Reshaping a minibinder against a BON domain-containing protein

The target is a BON domain-containing protein from a Caldilineaceae bacterium.

Target sequence: MVTVQVRSTDPITAWRIRDVLACHPLLAGPRVDIQISADHDEVVLRGWVADTRLIPMAGRLARTSAGRRSVQVELQHQARCRGTAATSQTRAAGAR

Starting minibinder sequence: SSSSSSETRREIKRRFRRLVRKQYRKLRRLLRRWREEDGLDDFNPDEIAEAYLESAEEFFKEAEEEGDLELLQDYIEDWEN

The two are predicted to dock like this:
């Protein structure tokens, strides 16, 4: 899921980047949780991805849509168990 | 009797590329709308579209090299339903 943070001071830029990422089949689904914030100087991507390869992918797409703004990629890899719903525990990646 | 690995892999590849193409058309429509709205100098729609296609192809190739095309199938299924 890709979302725009409420505190973006340039929400139009954040919405555009969100829309670009949400068009991508690897970034639109439940295997990411990306929050986007933007101002006139920078874009920040925060959250997690299920596959480490998605981190540079999201950064590249955001950078092409950020204009002259810098892009800070603060995404973490979290390996989710496939086919197993996350539990309420903080260590949901190991749930069976 | 669809257990042939080459036919299954070909099917997964075809479905993934079809999904990428479908979403690419949606992306191009979106980028055209933005350009019409403010005539932007802040982005290059061709550069965005290129990054979209290249990133999808790179992910596909890495999954293929690792023999993990089942991962691609998971993404296809998430997207289609």

All structures and binding changes here are computed predictions, not measurements.

The first variant combines p.Ala51Ile, p.Glu66Asn, p.Glu70Met and p.Tyr75Asp. In the starting binder, Ala51 touches target Arg60, Glu66 forms a salt bridge with target Arg53, Glu70 has no lasting contact, and Tyr75 rests against target Leu26 and Arg31. What do these mutations do to the interaction? They are predicted to loosen it, so the starting design remains the running best. Binder Asp75 pairs with target Arg31 but leaves target Leu26, while binder Asp78 loses its own bridge to that arginine. Uncovering the leucine may hurt, though no mutation is tested alone.

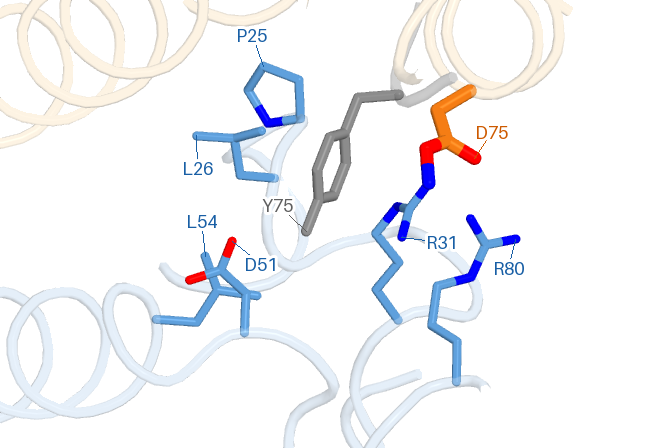
Binder mutation p.Tyr75Asp near target Leu26 and Arg31, with the old side chain gray, the new one orange and target residues blue. The close-ups each come from a single predicted structure, whose polar contacts are dashed; the text goes by what most predictions agree on, which may be fewer bonds.

Binder Phe43 has no stable target contact, Glu47 touches target Thor64, and Glu54 pairs with target Arg60. Does combining p.Phe43Gln, p.Glu47Asp and p.Glu54Ile with p.Tyr75His sacrifice binding strength? No, predicted strength is preserved, and the running best stays. Binder His75 keeps the tyrosine's contacts, and Gln43 hydrogen-bonds to target Arg16 and the target's Ser65 backbone, perhaps offsetting the fading contacts at binder positions 47 and 54.

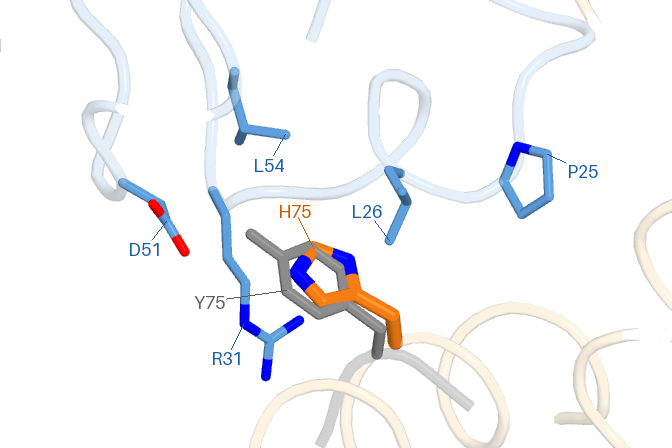
Binder mutation p.Tyr75His near target Leu26 and Arg31.

Trp34, in the binder's first helix, lies against target Arg16 and Val20. Is binding gained or reduced with p.Trp34Glu? It is reduced in the model, and the variant is dropped. The glutamate loses that packing and sits near target Asp19, so lost surface contact and repulsion between negative charges probably both contribute.

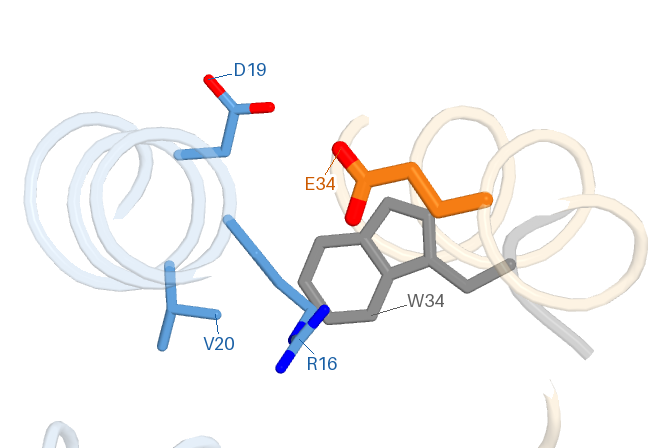
Binder mutation p.Trp34Glu near target Arg16, Asp19 and Val20.

Binder Leu19 touches target Pro25, while Arg21 has no regular partner on the target. Do p.Leu19Ile and p.Arg21Glu, together with p.Trp34Gln and p.Tyr75Glu, impair binding? Yes, predicted binding is severely impaired. Binder Ile19 still meets the proline, but Gln34 only grazes the target, and Glu75 pairs with target Arg31 without covering target Leu26. Trading two aromatic rings for polar groups plausibly costs too much packing.

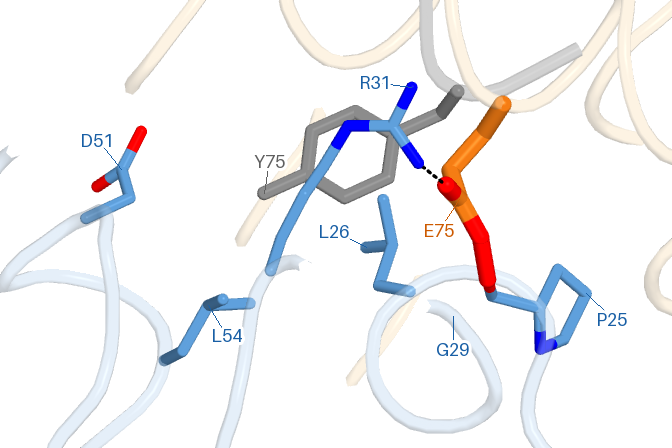
Binder mutation p.Tyr75Glu near target Leu26 and Arg31.

On its own, p.Tyr75Ile replaces the third-helix ring that leans on target Leu26 and Arg31. Is this variant worse at binding than the running best? No, it is predicted to be better, and it becomes the running best. Binder Ile75 settles against target Pro25 and Leu26, and binder Leu71 gains contact with target Asp51. A compact, branched hydrocarbon seems to suit the nonpolar proline and leucine patch.

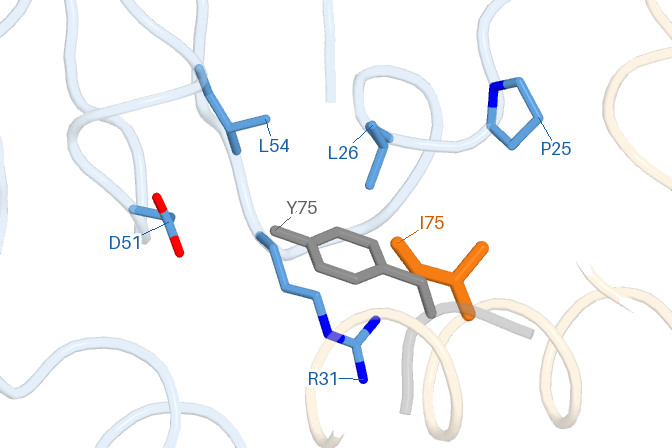
Binder mutation p.Tyr75Ile near target Pro25, Leu26 and Arg31.

In the binder's second helix, Tyr52 lies along target Cys23, His24 and Pro25, and Phe59 sits among target residues including Leu26, Leu54 and Met57. Binder Leu71 and Asp74 both reach target Arg31. What do p.Tyr52Ile, p.Phe59Arg, p.Leu71Gln and p.Asp74Gln do to the interaction? They loosen it greatly in the prediction, leaving no reliable bound arrangement to inspect. One suspect is binder Arg59, which would bring a positive charge to a partly nonpolar patch beside target Arg53.

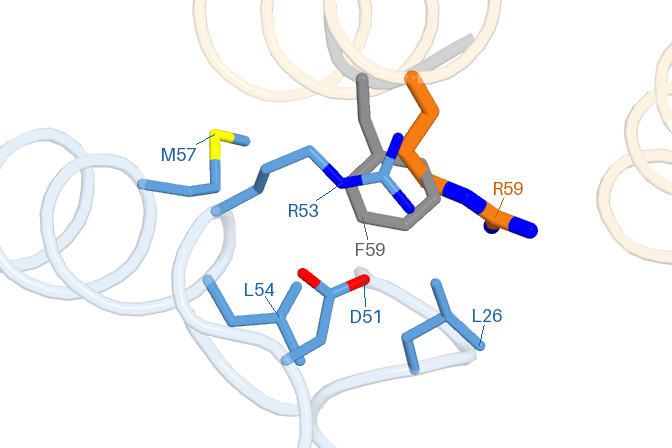
Binder mutation p.Phe59Arg near target Leu26, Arg53 and Met57.

Next come p.Trp34Glu, p.Tyr52Trp, p.Glu62Met and p.Asp68Glu. They replace the rings beside target Arg16 and His24, plus two acids that contact target Arg53. Does this combination sacrifice binding strength? No, predicted strength improves, and all four mutations join Ile75 in the running best.

Binder Trp52 keeps the tyrosine's contacts, reaches target Val20 and Leu61, and hydrogen-bonds to that valine's backbone. Binder Met62 and Glu68 retain their predecessors' contacts, while Glu34 touches target Arg16 but remains near target Asp19. The larger ring at position 52 is a plausible source of the gain, though no variant isolates it. Since p.Trp34Glu is harmful alone, it may be a cost that the others outweigh.

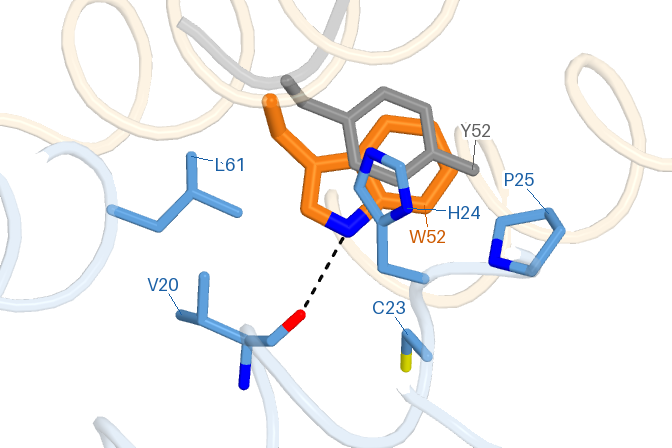
Binder mutation p.Tyr52Trp near target Val20, His24 and Leu61.

Binder Met62 now rests against target Arg53. Is binding gained or reduced with p.Met62Gly? Neither: predicted binding is about the same, and methionine stays. Glycine hardly reaches the arginine, binder Glu66 loses its salt bridge, and binder Ser55 loses its hydrogen bond to target His24. These contacts appear dispensable, or are offset as binder Phe59 gains contact with target Leu54.

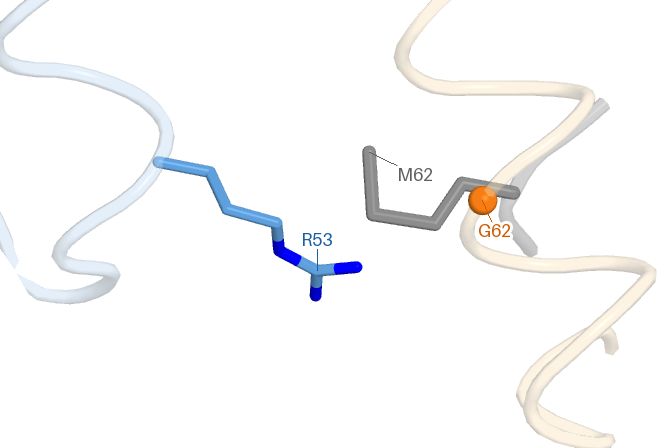
Binder mutation p.Met62Gly near target Arg53.

Thr8, early in the binder's first helix, makes no consistent target contact. Does p.Thr8Glu impair binding? No, computed binding is left intact, and the running best is unchanged. The glutamate finds no partner either, presumably because it lies outside the interface.

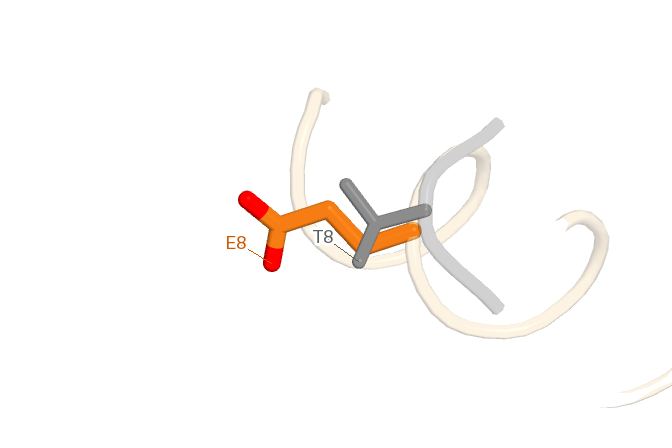
Binder mutation p.Thr8Glu, with no target residue close enough to draw.

Binder Leu19 touches target Pro25, Gln23 hydrogen-bonds to the target's Cys23 backbone, Phe43 now meets target Arg16, and Ala56 brushes target His24. Is a variant with p.Leu19Trp, p.Gln23Tyr, p.Phe43Asp and p.Ala56Ser worse than the running best? Yes, it is predicted to bind far worse. Binder Asp43 gains a salt bridge to target Arg16, and Ser56 a hydrogen bond to target His24. However, the bond from position 23 disappears, and binder Trp52 and Ser55 lose theirs to the histidine. The new contacts may come at the expense of a better central fit.

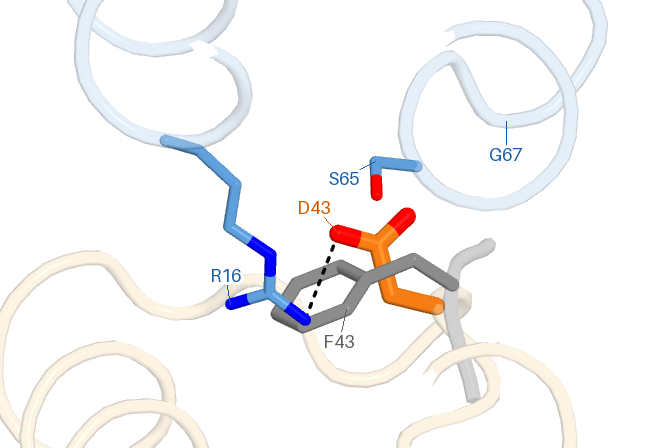
Binder mutation p.Phe43Asp near target Arg16, Ser65 and Gly67.

Binder Lys26 rests on target Cys23, while binder Val20, Leu40 and Ala56 skim target Pro25, Arg16 and His24, respectively. What do p.Val20Met, p.Lys26Phe, p.Leu40Trp and p.Ala56Gln do to the interaction? They sharply loosen the modelled interaction, and the binder cannot be placed with confidence. Bulkier side chains could crowd the interface, but there are no contacts to confirm this.

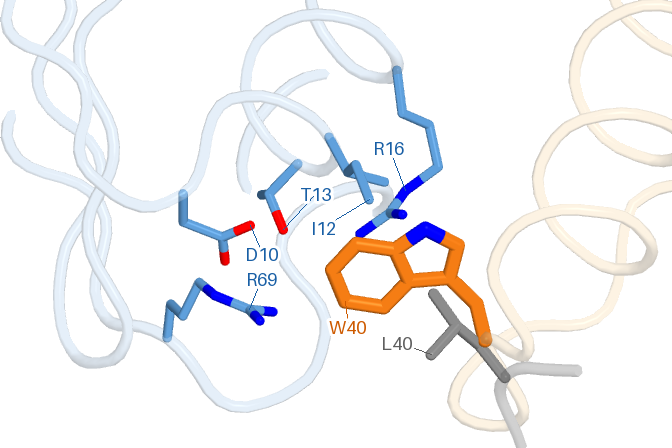
Binder mutation p.Leu40Trp, overlaid on the earlier design's pose, near target Ile12, Thr13 and Arg16.

Binder Leu19, Glu34, Ala51 and Glu66 contact target Pro25, Arg16, Thor64 and Arg53, respectively. Do p.Leu19Arg, p.Glu34Phe, p.Ala51Ile and p.Glu66Ile sacrifice binding strength? Yes, much of the predicted strength is lost. Binder Phe34 and Ile51 add packing, but Arg19 and Ile66 disengage from the target. Losing nonpolar cover on the proline may matter, though the effects cannot be separated.

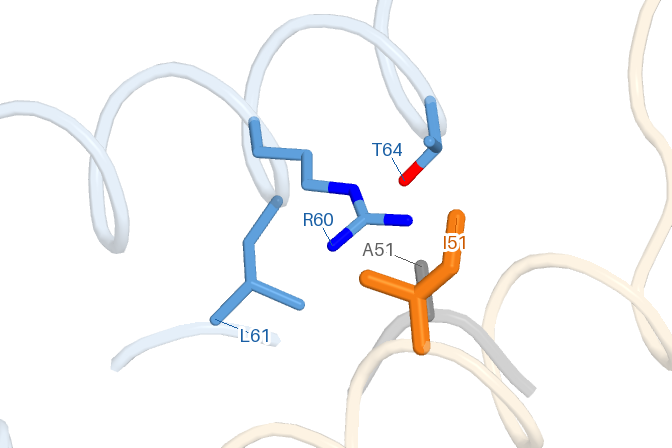
Binder mutation p.Ala51Ile near target Arg60, Leu61 and Thor64.

Binder Phe16 grazes target Pro25 and Leu26, Gln23 and Trp52 bond to the target's backbone, and Phe59 covers target Leu26, Arg53 and Met57. Is binding gained or reduced with p.Phe16Met, p.Gln23Asn, p.Trp52His and p.Phe59Tyr? Predicted binding is greatly reduced. The backbone bonds survive, and binder Tyr59 adds a hydrogen bond to target Asp51. Yet binder positions 19, 52 and 75 all lose contact with target Pro25. Although binder Val20 moves onto it, poorer packing around that proline is a reasonable explanation.

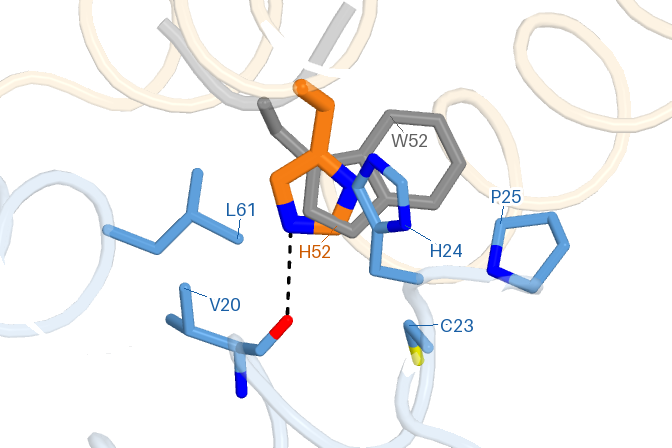
Binder mutation p.Trp52His near target Val20, His24, Pro25 and Leu61.

Glu54, in the binder's second helix, forms a salt bridge with target Arg60. Does p.Glu54Gln impair binding? No, binding is expected to hold, though without a gain the mutation is not kept. The neutral glutamine loses the contact, suggesting that this bridge adds little, perhaps because binder Glu58 also pairs with that arginine in the running best.

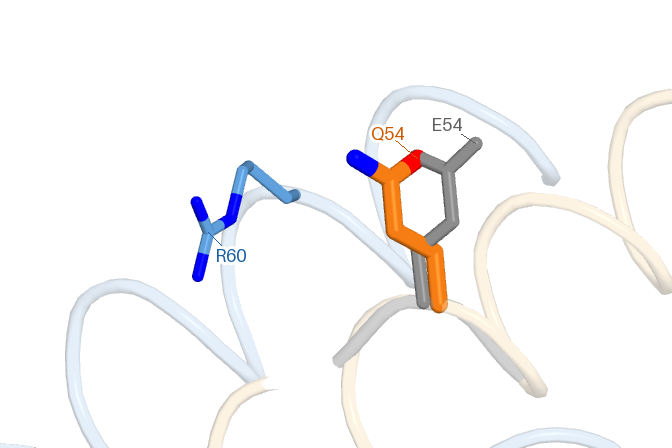
Binder mutation p.Glu54Gln near target Arg60.

Alone, p.Phe59Asn replaces the ring lying against target Leu26, Arg53 and Met57. Is this variant worse at binding than the running best? Yes, it is predicted to be far worse, and no trustworthy complex emerges. A small polar amide probably cannot replace the ring's broad nonpolar surface.

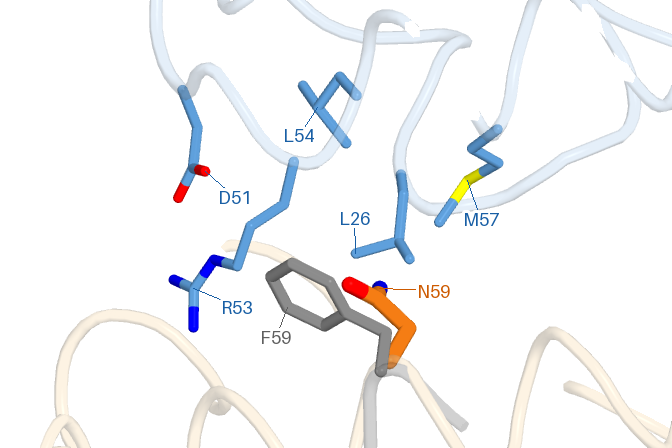
Binder mutation p.Phe59Asn, overlaid on the earlier design's pose, near target Leu26, Arg53 and Met57.

Glu66, late in the binder's second helix, pairs with target Arg53. What does p.Glu66Pro do to the interaction? It loosens the predicted interaction, so glutamate stays. The salt bridge goes, as does the hydrogen bond from binder Ser55 to target His24. Both also vanish without penalty with p.Met62Gly, so proline's tendency to disrupt helices may be the better explanation.

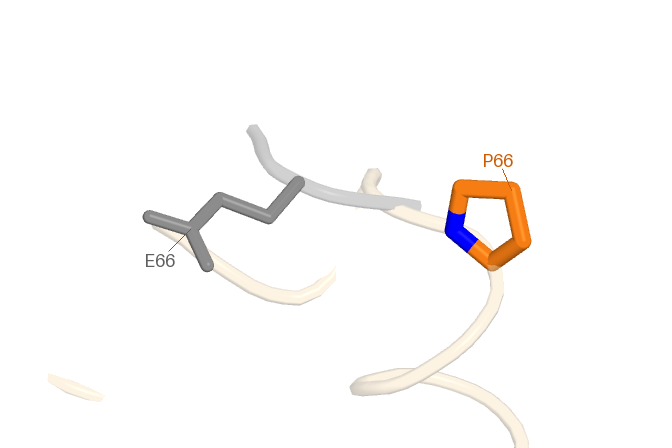
Binder mutation p.Glu66Pro, with the old binder overlaid on the new pose and no target residue close enough to draw.

The best design overall carries p.Trp34Glu, p.Tyr52Trp, p.Glu62Met, p.Asp68Glu and p.Tyr75Ile. It is predicted to bind better than the starting design, with a confidently modelled interface.

Final sequence: SSSSSSETRREIKRRFRRLVRKQYRKLRRLLRREREEDGLDDFNPDEIAEAWLESAEEFFKMAEEEGELELLQDIIEDWEN

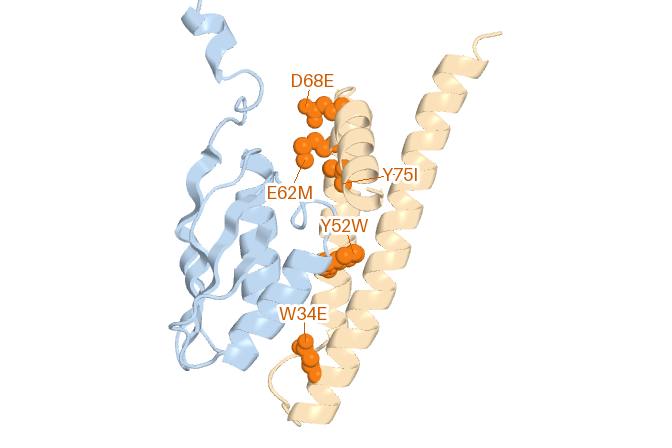
The final complex, with the target pale blue, the binder pale orange and side chains that differ from the start as orange spheres.

Against this target, the predictions favor close nonpolar packing around its Pro25 and Leu26. On the binder, the clearest evidence supports isoleucine at 75 and phenylalanine at 59. Tryptophan at 52, leucine at 19 and a backbone-bonding glutamine at 23 also look valuable, though they are tested only in combinations. Acidic binder residues complement target Arg31, Arg53 and Arg60, but individual salt bridges can be expendable and seem a poor trade for packing. The predictions argue against a small polar residue at 59, proline at 66 and, less directly, acids at 75 or several bulky additions at once. At position 34, near target Asp19, they favor tryptophan over glutamate when that change is tested alone, even though the best design carries the glutamate.